# Substitutions in a minibinder against a GNAT family acetyltransferase

The binder covered a surface of a gammaproteobacterial GNAT family acetyltransferase where strands lie beside a helix. The middle of this patch was largely hydrophobic, with a tryptophan on one side and charged residues near the target's N-terminus on another.

Target sequence: MELEIRAAKKSDFGAISEIFDHPTVVAQSSQHPYLGIERISNLLDDKDDSLILLVAELEERIQGYICINLNTKPRAKHVASFGMAIHPNSHGKGIGSILLEETINMADNWLNIIRLELEVYTDNEHGIYLYKKFGFKVEGESKFASFKDGAYAGLYRMARIHPKFHQALRIED

Starting 70-residue minibinder: MEETYQALKSAAKKANPEEKKIIKGLVLGEIEPAMDFLYAAYALGDSSNVPEAAYVYIFVQRLRKLARKL

A model of the two together, with the target as the first chain:
Amino acid sequence: MELEIRAAKKSDFGAISEIFDHPTVVAQSSQHPYLGIERISNLLDDKDDSLILLVAELEERIQGYICINLNTKPRAKHVASFGMAIHPNSHGKGIGSILLEETINMADNWLNIIRLELEVYTDNEHGIYLYKKFGFKVEGESKFASFKDGAYAGLYRMARIHPKFHQALRIED
Amino acid sequence: MEETYQALKSAAKKANPEEKKIIKGLVLGEIEPAMDFLYAAYALGDSSNVPEAAYVYIFVQRLRKLARKL
């Protein structure tokens, strides 16, 4: 059986909700700051034109998702943020890498996106490692930015710049 | 786009070798206008089309995979 990345559809809502609300996922995923379950529901009902929702499916079972939030500000349309989550039972299969790689290829080559950004809990070592592997860099930390498991937690802001624009940033090869 | 992909995939599963050649032609015929849309959306740089461009890109990738199997 082959892993398939596709657009989310209405019938996926239950599976996506299970992943979104899973205690382990909440503690370990990159979370878009305001990606609530209501925004996912609105997207699946075609009511939110600023979100792109893709799922990774294996053997007709949803393994994870990525939600890409497009910046609607006229002067920032080259910026997108995202959150993704992988079902705990699907960890260790490279699904997060596959979703992220496809998203980067799409953003770089077809969506006119220069800057991809995310927020991730500072203690999410696996997520941070994954994002760094794909060229994301920490740009800052928002201390006490969230409340998680009865304690305050920090959020890293990480971003990846399209390689074509690295000369403009004076980034050495 | 999902309905089109599933119809082509289902037809491909049922097809004999001669019919697979016809179905491959239909798949490729869906890819061309989808790629035209992607090039146009990219060239215009209009963010109002970005969600559609993303979903069209995914559709093209799935069609290409199907065509390779035929």

Binder helix 3 lay across target I52, L54, M106 and L111 and extended toward target E2 and E4, while binder helix 2 gathered around target W110. Each variant was compared with its parent, the best design up to that point. All structures and outcomes here were predicted by models, and none was tested in an experiment.

## L38→I and A54→M

With L38→I and A54→M, the design ranked far worse than the parent. Binder L38 had rested on target W110, and binder A54 had fitted against target I52, M106 and L111. The variant gave no reliable bound structure. Methionine may have been too long for the space around the alanine, but the substitutions were not separated.

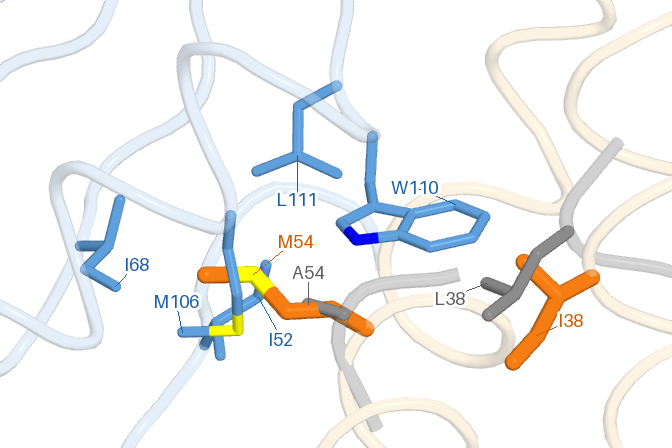
Binder L38→I and A54→M, with old side chains in gray, new ones in orange, and target residues including I52, M106, W110 and L111 in blue. The close-ups each come from a single predicted structure, whose polar contacts are dashed; a bond that most other predictions lack is treated as absent in the text.

## Y55→F and Y57→T

The pair Y55→F and Y57→T was computed to be strongly unfavorable. Binder Y55 had hydrogen-bonded to the backbone of target L53. Binder Y57 had hydrogen-bonded to target E102 and N105 while covering M106 and W110. The new complex was uncertain, but phenylalanine lacks the hydroxyl and threonine lacks the ring and its reach, so either loss could have mattered.

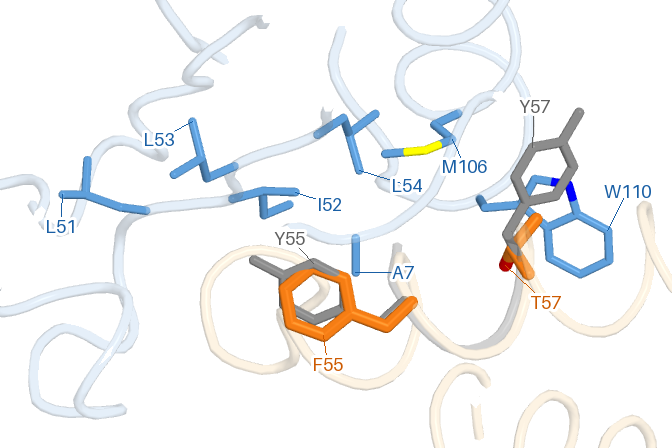
Binder Y55→F and Y57→T beside target A7, I52, L53, M106 and W110.

## A54→M and I58→Y

Combining A54→M with I58→Y scored far below the parent. Binder I58 had packed against target I5, R6 and L54, one helical turn from binder A54. The variant could not be placed with confidence. Enlarging both side chains plausibly held helix 3 away from the target's strands.

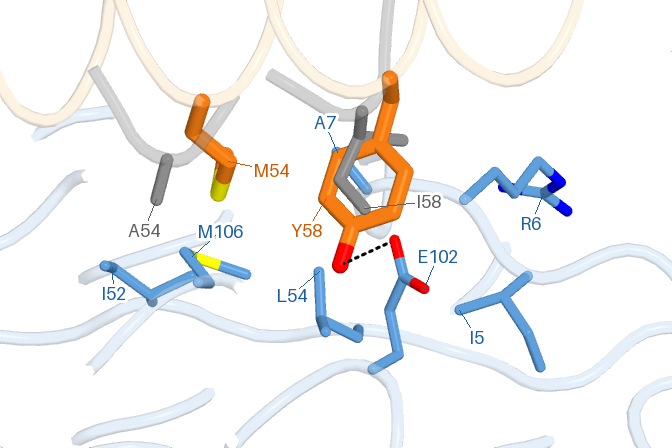
Binder A54→M and I58→Y near target I5, R6, I52, L54 and M106.

## A53→W and K65→R

Together, A53→W and K65→R were expected to hurt. Binder A53 had only grazed target W110 and L111, and binder K65 had formed a salt bridge with target E2. No dependable arrangement emerged for the variant. Since arginine preserves the positive charge, crowding by tryptophan seemed the likelier cause.

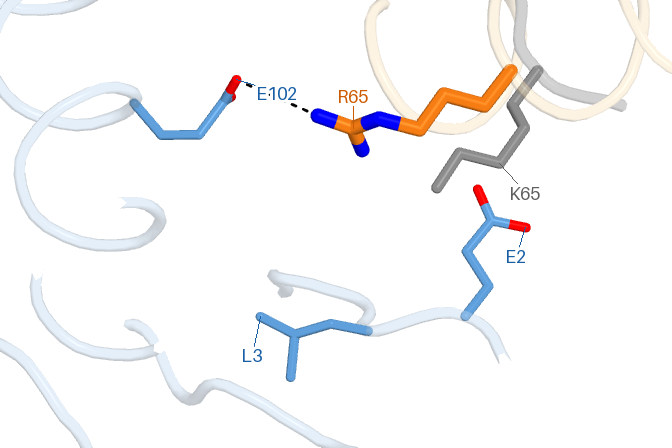
Binder K65→R with target E2, L3 and E102.

## P51→R

On its own, P51→R ranked better, and this variant became the parent. Binder P51, early in helix 3, had touched target L70. Arginine instead formed a salt bridge with target D46, lay against D49 and I52, and hydrogen-bonded to the target's L51 backbone. A long cationic side chain appeared to suit this acidic edge. Elsewhere, binder E2 gained a salt bridge to target K9, and binder I58 reached target M106.

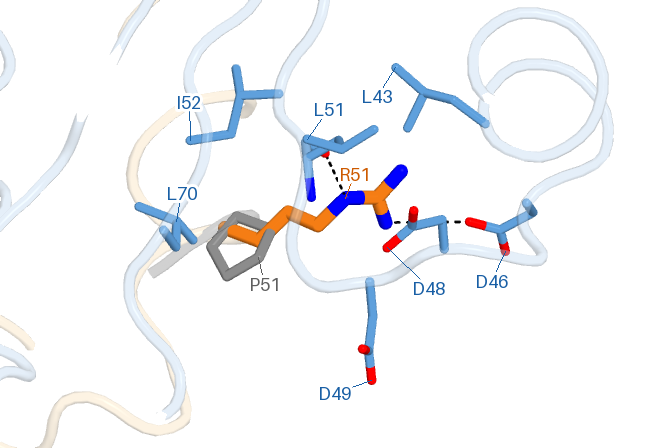
Binder P51→R among target D46, D49, L51, I52 and L70.

## R62→K and K65→E

The variant with R62→K and K65→E ranked far worse. Binder K62 kept the salt bridge to target E4 but lost arginine's packing on target R6. Binder K65 had paired with target E2 and hydrogen-bonded to the target's L3 backbone, whereas glutamate set one negative charge beside another.

Binder E2 also left target K9 and approached target E4, although binder K9 gained a salt bridge to that glutamate. Repulsion along the target's acidic N-terminus probably contributed to the drop.

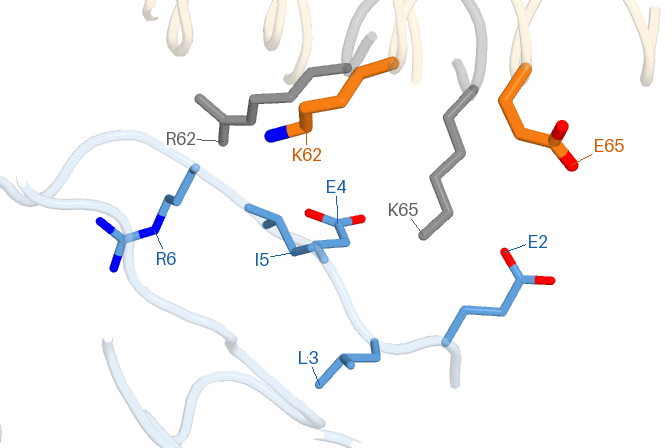
Binder R62→K and K65→E facing target E2, L3, E4 and R6.

## K69→R

K69→R scored about level with the parent and was not kept. Lysine, at the end of binder helix 3, had formed a salt bridge with target E2, which arginine only brushed. This peripheral pairing seemed to contribute little.

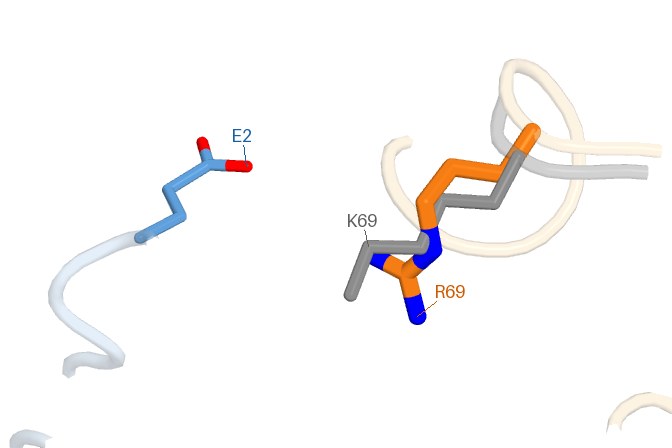
Binder K69→R next to target E2.

## A54→V

The single substitution A54→V was computed to be unfavorable. Valine retained alanine's contacts with target I52, M106 and L111 and added target L54. However, neighboring binder Y55 lost its packing on target L54 and its hydrogen bond to the L53 backbone, and binder E2 parted from target K9. Even a modest branched side chain apparently disturbed the close fit here.

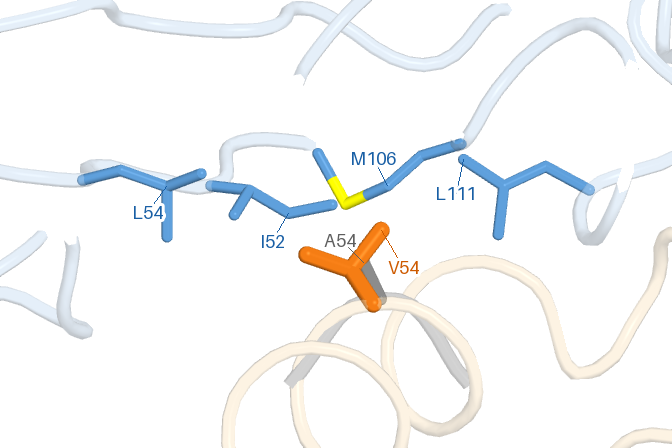
Binder A54→V against target I52, L54, M106 and L111.

## E2→D and R62→E

Carrying E2→D and R62→E, the binder scored below its parent. In helix 1, the shorter aspartate scarcely reached target K9, the former salt-bridge partner. At binder position 62, the bridge to target E4 gave way to a close approach of like charges. Binder K65 also lost its contacts with target E2 and L3. Disrupted charge pairing at either substituted site could explain the result.

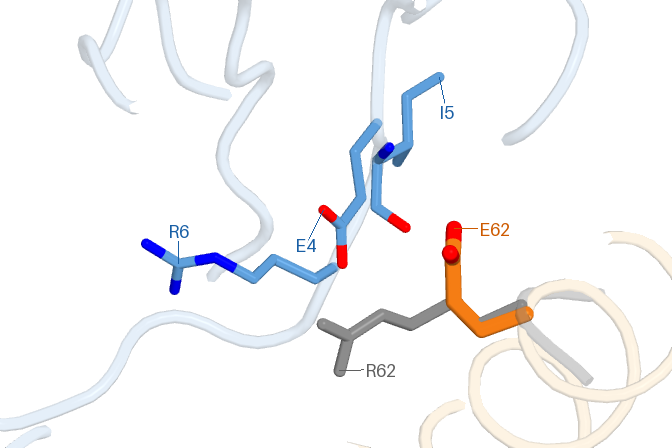
Binder R62→E beside target E4, I5 and R6.

## K65→L

K65→L was computed to be roughly neutral, so the parent stayed. Leucine made no persistent contact with the target, giving up lysine's salt bridge to target E2 and hydrogen bond to the L3 backbone. Those interactions therefore looked dispensable, and their loss alone was unlikely to explain the earlier drop with R62→K and K65→E.

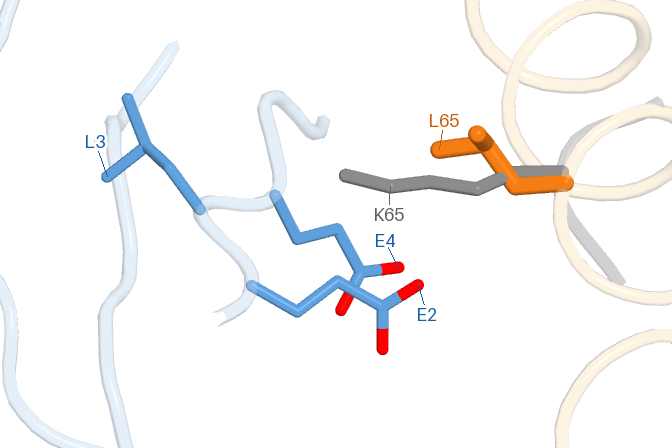
Binder K65→L near target E2, L3 and E4.

## L38→F and Y55→F

Pairing L38→F with Y55→F was expected to hurt. Binder F38 still met target W110, as binder V60 now did, but binder Y42 lost its packing on target N109 and W110 and its backbone hydrogen bond to N112. Binder F55 kept only target A7, losing I52, L54 and the bond to the L53 backbone. The tyrosine hydroxyl may have anchored that ring, and F38 may have displaced Y42, though neither effect was isolated.

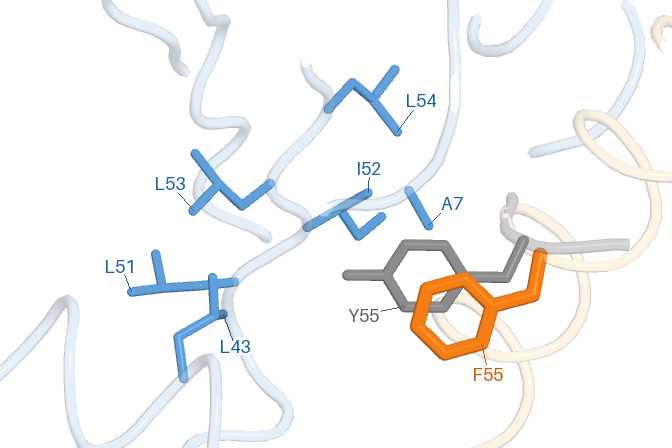
Binder Y55→F with target A7, I52, L53 and L54.

## Y57→M and R62→D

Y57→M with R62→D scored far below the parent. Binder Y57 had engaged target E102, N105, M106 and W110, and binder R62 had paired with target E4. The predicted complex was too uncertain to assign new contacts. Methionine cannot replace tyrosine's hydroxyl, and aspartate would bring negative charge toward target E4, so both were plausible liabilities.

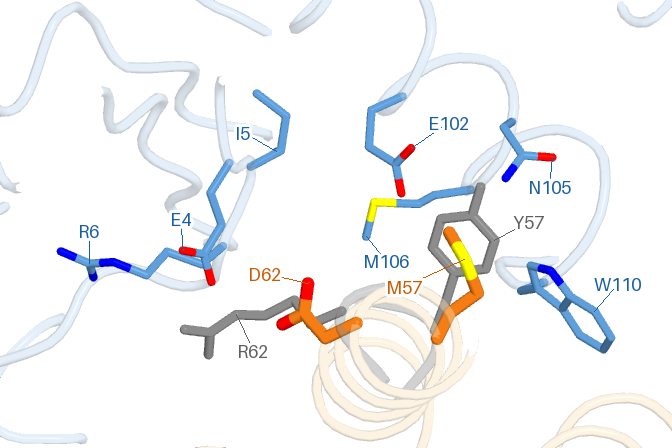
Binder Y57→M and R62→D near target E4, R6, E102, N105 and W110.

## Y42→K and V56→T

The combination of Y42→K and V56→T was computed to be favorable, and both were carried forward. In helix 2, binder K42 kept tyrosine's packing on target N109 and W110 and the backbone hydrogen bond to N112. It stopped packing against target N112 but added a hydrogen bond to the N109 backbone, plausibly at a carbonyl exposed near the end of the target helix. Binder position 56 had no lasting target contact before or after, and its share of the gain remained unknown.

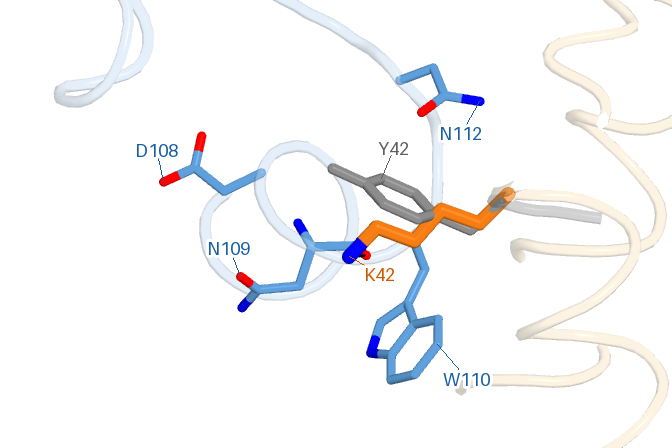
Binder Y42→K beside target D108, N109, W110 and N112.

## N49→L and R51→P

N49→L together with R51→P ranked better and gave the next parent. Neither residue at binder position 49 contacted the target steadily. The restored proline returned to target L70, surrendering arginine's contacts with target D46, D49, L51 and I52, and binder E2 lost its bridge to target K9.

The contacts did not explain the gain, especially as arginine had earlier scored above proline. Leucine may have stabilized the start of helix 3, or the preference at position 51 may have shifted with the surrounding sequence.

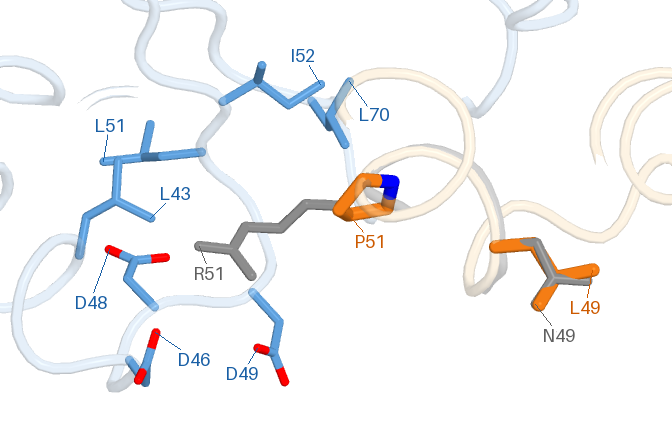
Binder N49→L and R51→P with target D46, D49, L51, I52 and L70.

## Y39→I and K65→Q

Adding Y39→I and K65→Q left the ranking about the same, and neither was kept. Binder I39 lay against target W110, as tyrosine had. In this parent, binder K65 touched target E2 and hydrogen-bonded to the L3 backbone; glutamine kept the E2 contact and hydrogen-bonded to that residue instead. Both positions appeared to tolerate these exchanges.

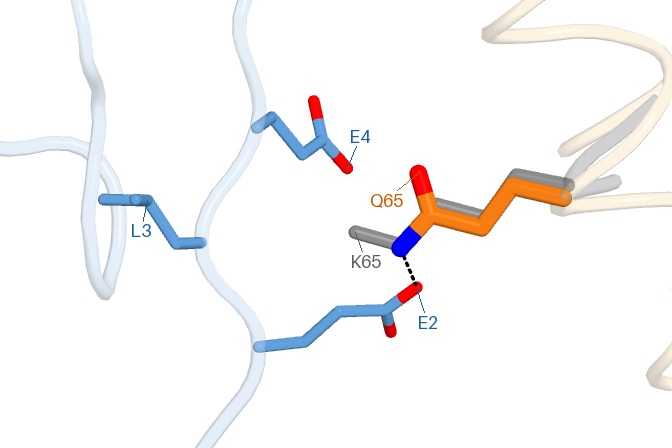
Binder K65→Q facing target E2, L3 and E4.

## The resulting design

The best design carried Y42→K, N49→L and V56→T, with the original proline at position 51. It ranked far better than the start, and its interface was predicted with confidence.

Final sequence: MEETYQALKSAAKKANPEEKKIIKGLVLGEIEPAMDFLYAAKALGDSSLVPEAAYTYIFVQRLRKLARKL

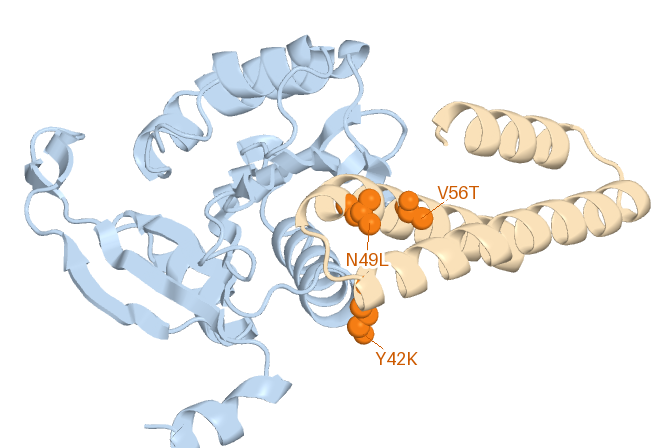
The final complex, with the target in pale blue, the binder in pale orange, and substituted binder side chains K42, L49 and T56 as orange spheres.

## What the predictions favored

The predictions favored a helix fitted closely to the target's hydrophobic patch, with a small alanine at binder position 54 and an aliphatic isoleucine at 58. Tyrosines at 55 and 57 combined ring packing with hydrogen bonds to the target's L53 backbone and E102. Every variant that enlarged binder position 53, 54 or 58, or replaced either tyrosine, ranked worse, although only A54→V was examined alone.

Around target W110, the preferred design used hydrophobic binder M35, L38 and Y39, with K42 reaching the backbone of target N109. Binder position 51 accommodated proline against target L70 or arginine toward target D46. Binder L49 and T56 accompanied gains without steady target contacts.

Near the target's acidic N-terminus, the models favored keeping binder R62 opposite target E4, though it was only ever replaced in pairs, while binder positions 65 and 69 were more permissive. The changes they disfavored were added bulk at the center of the interface, loss of the helix 3 tyrosines at 55 and 57, and acidic side chains facing target E2 and E4.